# Fitting a minibinder to a Leptospiraceae response regulator

The target is a response regulatory domain-containing protein from Leptospiraceae, and the sequence here may cover just one domain. The site is a largely helical surface, rich in aromatic and other hydrophobic side chains.

Target sequence: MKRVLIVDDNDRYANNLKSYFDSKNIPSDRAMDAKEGLALFTKNPNYDMIVSDVTMETQTSGLWMMRQIYKAGYKGILVIASTGFDVIGVMPFSSLFLPWFCGLHWMIPKVPLKQGTVEWVPTALCRGKSNPF

Starting minibinder, 90 residues: SRREIRELMKRIKALLKEARRKVAAAVAAGKASEDSVRDLRMLTKLVDELDALIRKHDEQGGDDDEPFDEAVLFFLRLQIESLERLIAAQ

The predicted pose of the binder on its target:
Amino acid sequence: MKRVLIVDDNDRYANNLKSYFDSKNIPSDRAMDAKEGLALFTKNPNYDMIVSDVTMETQTSGLWMMRQIYKAGYKGILVIASTGFDVIGVMPFSSLFLPWFCGLHWMIPKVPLKQGTVEWVPTALCRGKSNPF
Amino acid sequence: SRREIRELMKRIKALLKEARRKVAAAVAAGKASEDSVRDLRMLTKLVDELDALIRKHDEQGGDDDEPFDEAVLFFLRLQIESLERLIAAQ
Repeated sequence: MKRVLIVDDNDRYANNLKSYFDSKNIPSDRAMDAKEGLALFTKNPNYDMIVSDVTMETQTSGLWMMRQIYKAGYKGILVIASTGFDVIGVMPFSSLFLPWFCGLHWMIPKVPLKQGTVEWVPTALCRGKSNPF
Repeated sequence: SRREIRELMKRIKALLKEARRKVAAAVAAGKASEDSVRDLRMLTKLVDELDALIRKHDEQGGDDDEPFDEAVLFFLRLQIESLERLIAAQ
């Protein structure tokens, strides 16, 4: 894995993600919102992974950005980090919904991420895998 | 709120009924895309799965669970928008 795009307007989550990828010697770029994320993706469509928040400019802008990238034929790994994933019952439903909506491979709950822990939870597209590496 | 969830679920079921009618008319006219048929089938399944999630949570004494309600409302609003776009595309 050679390059990651992080799309999150919250410094703590973005910095914790960057530190995680730095510990693996994986360079990462950061966009502050979905508009900037699309601009960086358009300039360099060869990111191996895109990790996005859901709520930025709007409550759903991260999801619509990911859907646009997915529908454009992106072949890399799509990941969402969200506080919604820390709510009981939400991940099983999300595991079905998000692959259909935006081709999502992995879910990252934000409660552990806030403390610096990246937990990789697979969607239905990645059953049987424990992480994207 | 649970009242808002009930209102949006009613709206989603009405939108599904309209989407079925419009996609069926497009199929009959030979104008339906494969994407529209697939999306209608998947949205139908996802509405059923979300409804089941809400019912299971209620059965387990889940009243006054604001984080759960907010997550459900989030998905309901997103499914409504997806249905509206599907209808408009016909």

All structures and binding effects come from evaluating computer-modelled interfaces, and none is measured. Each candidate is made from, and compared with, the best design so far, called the baseline.

## 1. L53A

Problem: What happens to binding if we go with L53A?

Solution: Predicted binding is roughly unchanged, so the baseline stays. Leu53, on the binder's second helix, touches target Gly89, while alanine finds no steady partner. Binder Phe68 shifts onto that glycine, perhaps compensating.

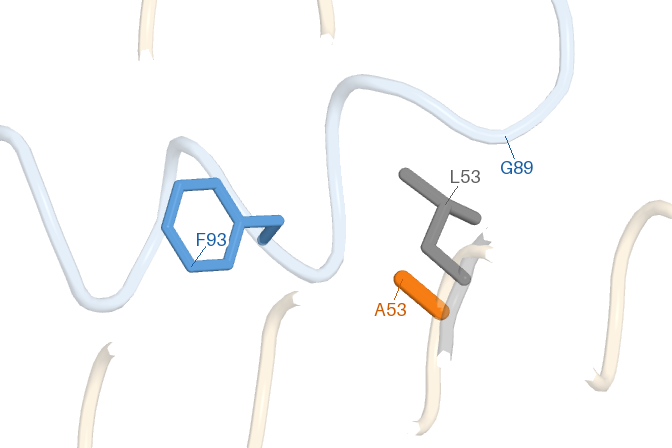
L53A beside target Gly89 and Phe93, with the old side chain gray, the new one orange and target residues blue. Here and below, any dashes link polar atoms that lie close in one sampled model; the discussion ignores those that don't recur across predictions.

## 2. E81D

Problem: Should E81D go into the affinity-maturation round?

Solution: Yes; it seems to boost predicted binding, and it joins the baseline. On the binder's third helix, both glutamate and aspartate rest against target Trp64. The mutation keeps the charge and removes one methylene, but the contacts do not explain the gain.

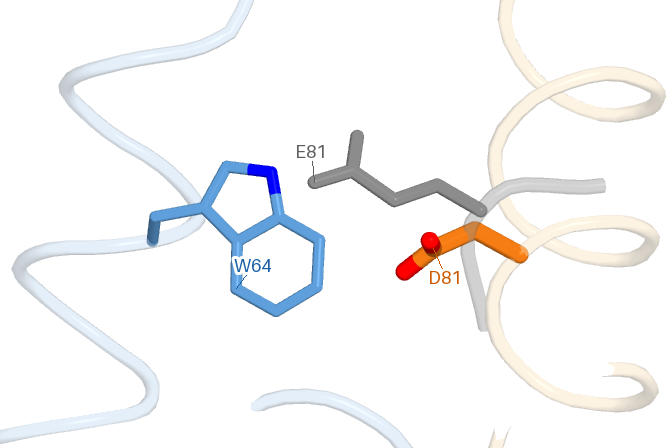
E81D beside target Trp64.

## 3. M42W

Problem: Is binding to the target preserved in the M42W candidate?

Solution: Yes, it is essentially preserved in the prediction, and the baseline keeps Met42. Either side chain reaches from the binder's second helix to target Trp100. The larger ring finds no additional partner, which may be why it adds nothing.

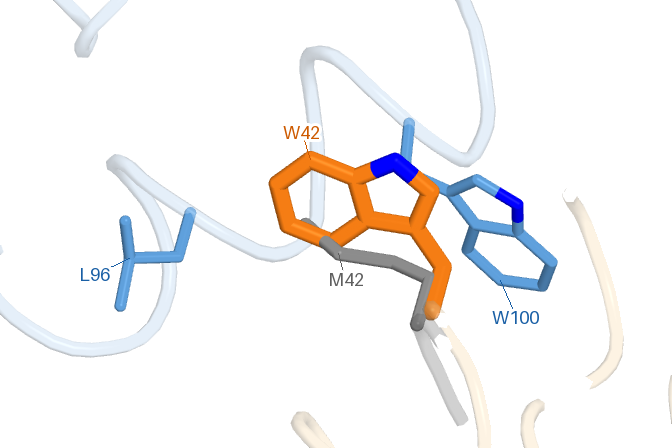
M42W near target Leu96 and Trp100.

## 4. E49K+Q79F

Problem: Does E49K+Q79F bind the target less or more avidly than the baseline?

Solution: Far less avidly, by prediction, so neither mutation stays. Binder Lys49 reverses a charge but still touches target Phe93 and Leu96. On the third helix, Phe79 keeps glutamine's contact with target Phe97 and adds Phe93. These contacts do not explain the drop, and either mutation could be responsible.

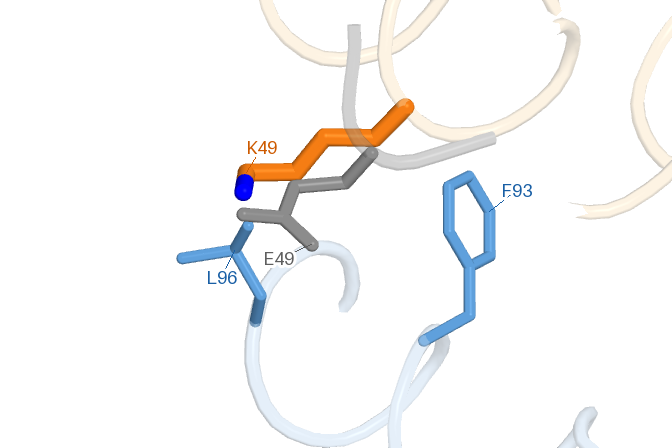
E49K beside target Phe93 and Leu96.

## 5. F75Y

Problem: Would F75Y make the design bind any differently from the baseline?

Solution: Yes, it is predicted to bind more strongly, and Tyr75 is carried forward. This third-helix ring still nestles among target Val90, Phe93, Ser94 and Phe97, and its new hydroxyl hydrogen-bonds to Ser94. The likely benefit is satisfying a polar group within a greasy patch while preserving the ring's fit.

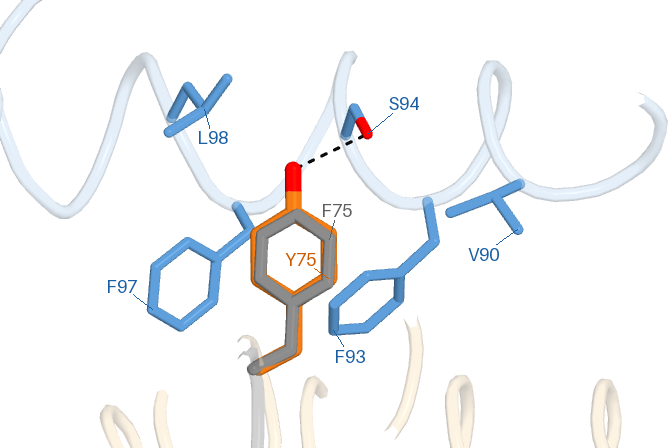
F75Y among target Val90, Phe93, Ser94, Phe97 and Leu98.

## 6. L46F+A71Q

Problem: Does L46F+A71Q help or hurt?

Solution: It helps predicted binding, and both mutations enter the baseline. On the second helix, Phe46 offers a broader, aromatic face to leucine's partners, target Phe93, Leu96, Phe97 and Trp100. On the third, Gln71 keeps alanine's contacts with target Val87 and Val90 and also reaches Gly84. Binder Asp39 trades a hydrogen bond to target Trp100 for a salt bridge with target Arg67. Neither mutation can claim the gain alone.

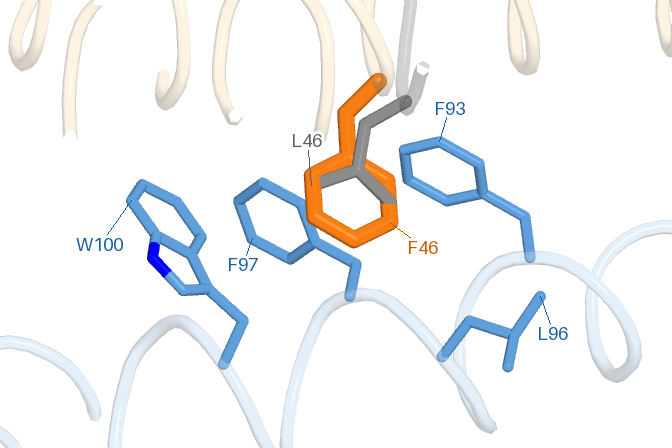
L46F among target Phe93, Leu96, Phe97 and Trp100.

## 7. P67M+Y75W

Problem: What happens to binding if we go with P67M+Y75W?

Solution: Predicted binding gets much weaker, and the baseline stands. Binder Met67 leans on target Val87, which proline only grazes. Binder Trp75 reaches target Leu98 but loses Val90 and the Ser94 hydrogen bond. The bulkier ring may fit poorly, though its effect is not isolated.

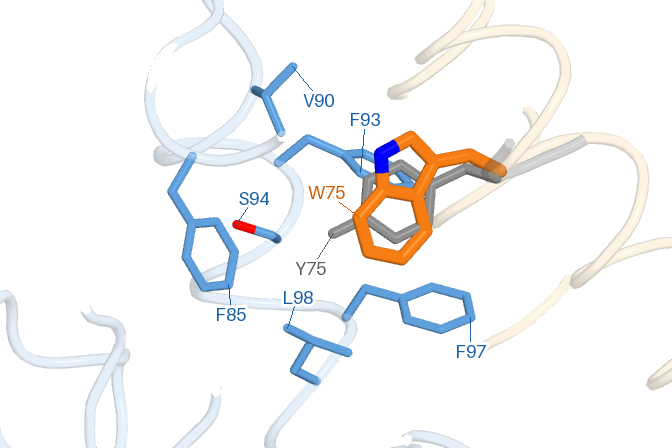
Y75W with target residues including Val90, Ser94 and Leu98.

## 8. E49V

Problem: Should E49V go into the affinity-maturation round?

Solution: It is optional; predicted binding seems unaffected, and the baseline keeps Glu49. Valine touches target Phe93 from the second helix just as glutamate does, suggesting that this contact needs no negative charge.

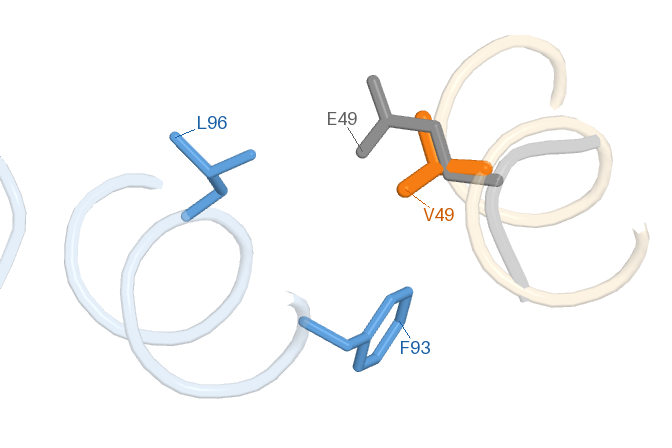
E49V near target Phe93 and Leu96.

## 9. E49G+Q71D

Problem: Is binding preserved in the E49G+Q71D candidate?

Solution: No, predicted binding is reduced, and both mutations are dropped. Binder Gly49 nearly loses touch with target Phe93, and glycine tends to destabilize helices. Binder Asp71 still meets target Gly84, Val87 and Val90, but brings a charge to nonpolar surroundings. Either change could account for the loss.

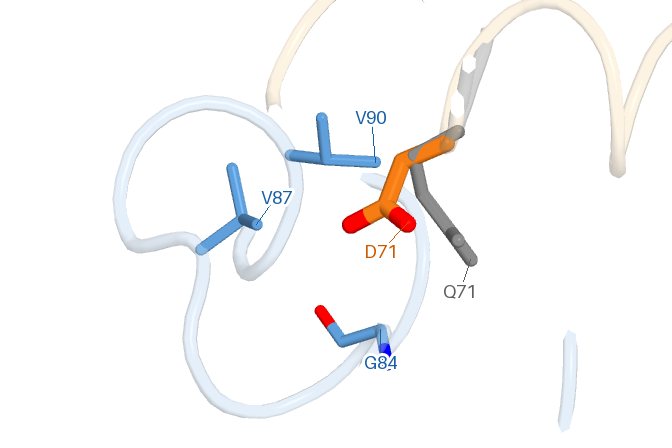
Q71D beside target Gly84, Val87 and Val90.

## 10. P67W

Problem: Does the P67W candidate bind less or more avidly than the baseline?

Solution: It is expected to bind less avidly, so Pro67 stays on the third helix. Tryptophan turns a glancing contact with target Val87 into a fuller one, while binder Leu53 loses target Val90. The bulk may disturb neighboring packing, but the same contact disappears harmlessly with E49V, so the cause is unclear.

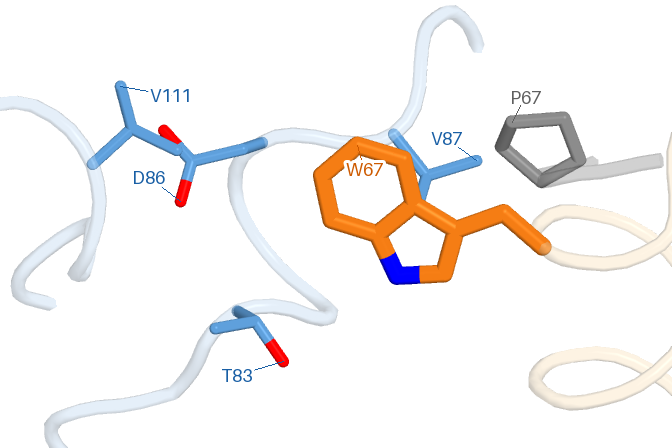
P67W near target Thr83, Asp86, Val87 and Val111.

## 11. F46Y+F74Y

Problem: Would F46Y+F74Y leave the design binding any differently?

Solution: Yes, more weakly in the prediction, so both phenylalanines stay. Binder Tyr46 keeps its partners and adds a hydrogen bond to the backbone of target Leu96. On the third helix, Tyr74 leaves target Val54, Thr60 and Leu63 to touch Gln59 and hydrogen-bond to Thr55. The new bonds may not repay the lost packing and the cost of stripping water from hydroxyls.

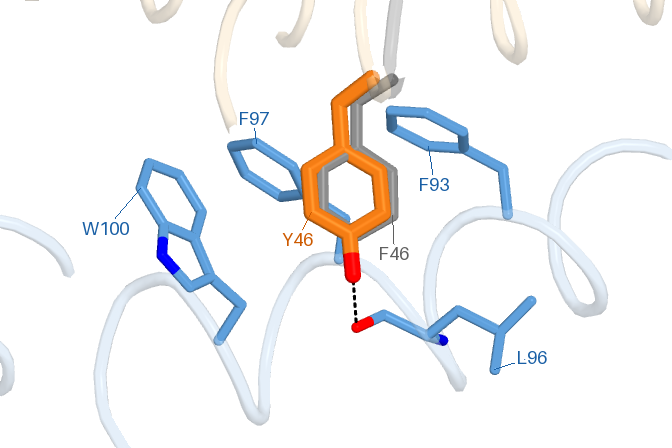
F46Y among target Phe93, Leu96, Phe97 and Trp100.

## 12. F46I

Problem: Does F46I help or hurt?

Solution: It hurts predicted binding badly, and the baseline keeps Phe46. Isoleucine holds on to target Phe93 and Phe97 but misses Leu96 and Trp100. Binder Asp39 and Gln79 also lose their respective contacts with target Trp100 and Phe97. A compact, branched side chain apparently cannot span this cluster as the ring does.

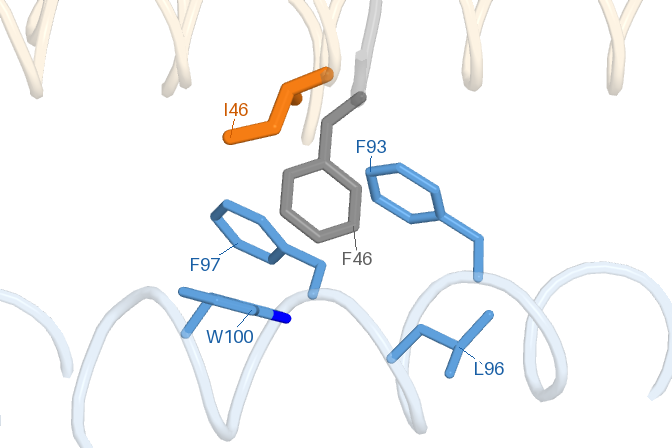
F46I with target Phe93, Leu96, Phe97 and Trp100.

## 13. R85V

Problem: What happens to binding if we go with R85V?

Solution: Computed binding gets weaker, so Arg85 stays. This third-helix arginine lies against target Trp64, which valine cannot steadily reach. Binder Asp81 also loses a hydrogen bond to that tryptophan, and binder Asp39 loses its salt bridge. The long side chain may help seat this whole region.

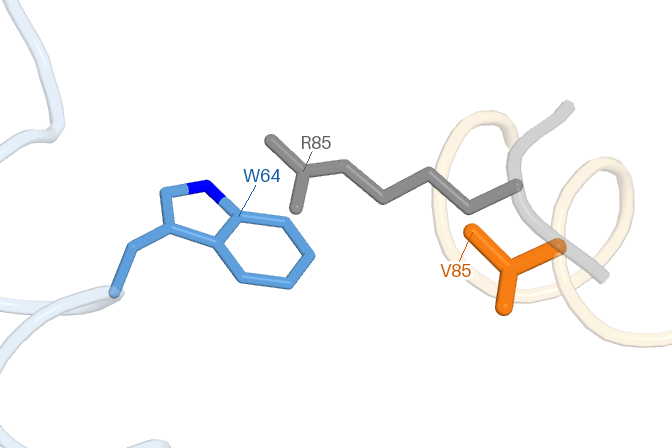
R85V near target Trp64.

## 14. F46V+Q71Y

Problem: Should F46V+Q71Y go into the affinity-maturation round?

Solution: No; it seems to undermine predicted binding severely, and the baseline holds. Binder Val46 gives up target Leu96 and Trp100. Binder Tyr71 adds hydrogen bonds to target Thr83 and the Gly84 backbone, but binder Phe68 loses target Gly89 and Val90. Lost packing in two places plausibly outweighs the polar gains.

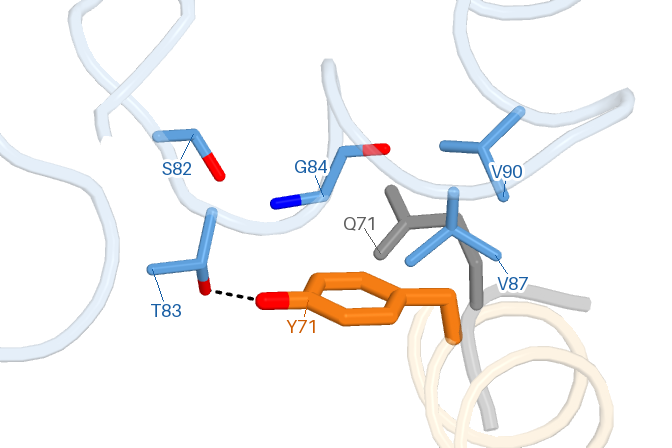
Q71Y among target Ser82, Thr83, Gly84, Val87 and Val90.

## 15. Y75I+R85M

Problem: Is binding preserved in the Y75I+R85M candidate?

Solution: No, predicted binding falls sharply, and neither mutation is kept. Binder Ile75 retains target Phe93 and Phe97 but loses Val90 and Ser94, hydrogen bond included. Binder Met85 still touches target Trp64, yet binder Asp81 no longer hydrogen-bonds to it. Both mutations may contribute.

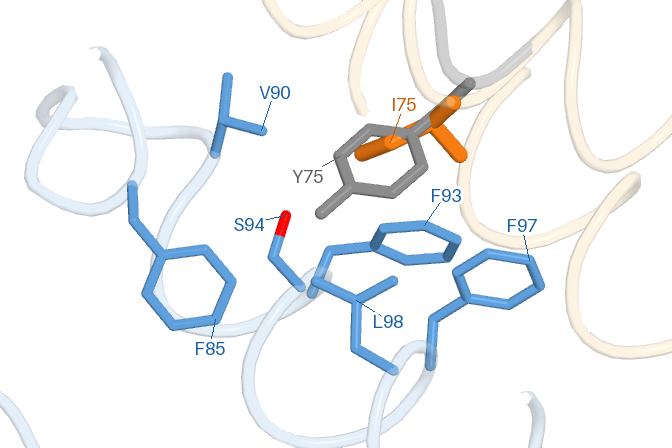
Y75I with target residues including Val90, Phe93, Ser94 and Phe97.

## 16. F46V

Problem: With F46V alone, does the candidate bind less or more avidly than the baseline?

Solution: Less avidly, as modelled, so Phe46 remains. Valine touches target Phe93, Phe97 and Trp100 but misses Leu96, and binder Asp39 slips off target Trp100. Reduced coverage again seems costly. The drop is milder than with F46V+Q71Y, suggesting that Q71Y adds harm in that pairing.

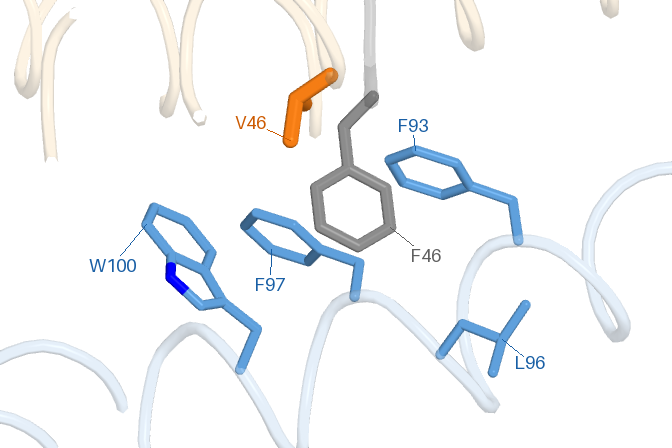
F46V with target Phe93, Leu96, Phe97 and Trp100.

## 17. L53A+F68S

Problem: Would L53A+F68S bind any differently from the baseline?

Solution: Yes, it is predicted to bind far more weakly and is set aside. In the baseline, binder Leu53 and Phe68 both touch target Val90, and Phe68 also covers target Gly89. The candidate cannot be placed reliably, so its contacts are unknown. L53A alone is tolerated in the starting design, which points tentatively to F68S or to shrinking both hydrophobic side chains together.

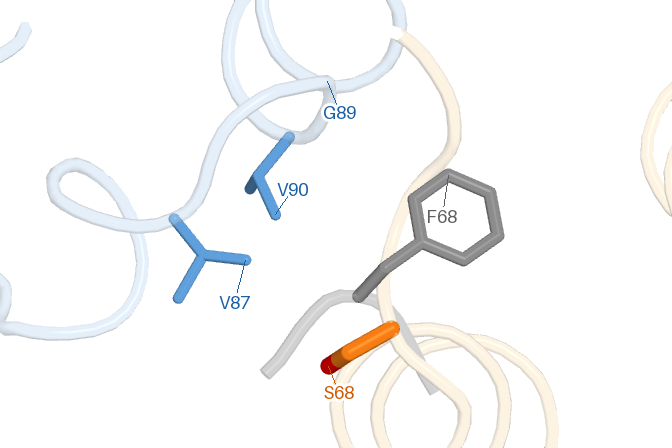
F68S with target Val87, Gly89 and Val90.

## 18. D81E

Problem: Does D81E help or hurt?

Solution: Neither, by prediction, so Asp81 stays. Both side chains touch and hydrogen-bond to target Trp64, and glutamate does the same with target Thr60, without evident benefit. Aspartate's earlier advantage may depend on the surrounding sequence, which has since changed.

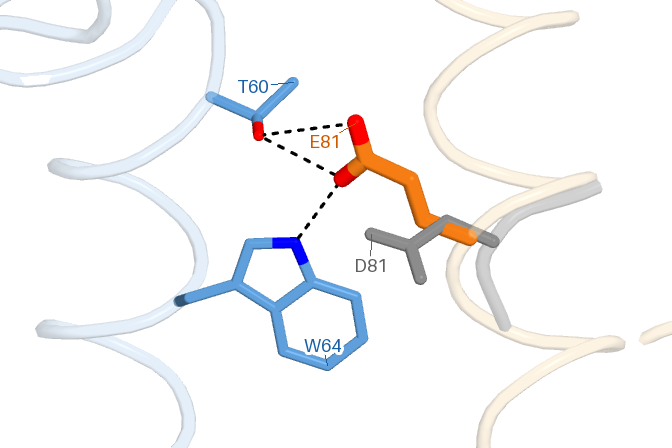
D81E beside target Thr60 and Trp64.

## What this target wants

The best design is candidate 6, which carries L46F+A71Q+F75Y+E81D. Its predicted binding is far better than the starting design's, and its interface is modelled with confidence.

Final sequence: SRREIRELMKRIKALLKEARRKVAAAVAAGKASEDSVRDLRMLTKFVDELDALIRKHDEQGGDDDEPFDEQVLFYLRLQIDSLERLIAAQ

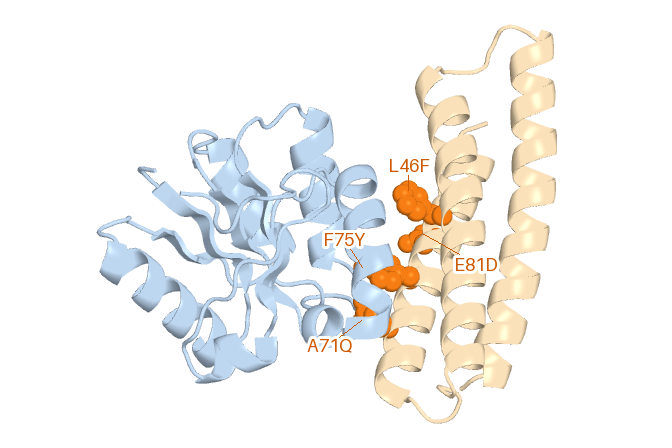
The final complex, with the target pale blue, the binder pale orange and side chains that differ from the start as orange spheres.

The predictions favor two aromatic anchors on the binder. Phe46 spans target Phe93, Leu96, Phe97 and Trp100, while Tyr75 combines ring packing with a hydrogen bond to target Ser94. Beside target Trp64, they favor a long arginine over valine at binder position 85, with either acidic residue serving at 81 in the final setting.

Around these anchors, the favored design keeps hydrophobic Leu53 and Phe68 and uncharged Gln71 near target Val90, and its Phe74 against target Val54, Thr60 and Leu63, although the support for these comes from paired mutations. Binder positions 42 and 49 look more forgiving, accepting tryptophan and valine respectively.

The predictions argue against small branched residues at binder position 46 and tryptophan at 67. Less directly, they also disfavor tryptophan or isoleucine at 75 and shrinking 53 and 68 together. An added hydrogen bond looks most useful when the hydrophobic fit around it survives.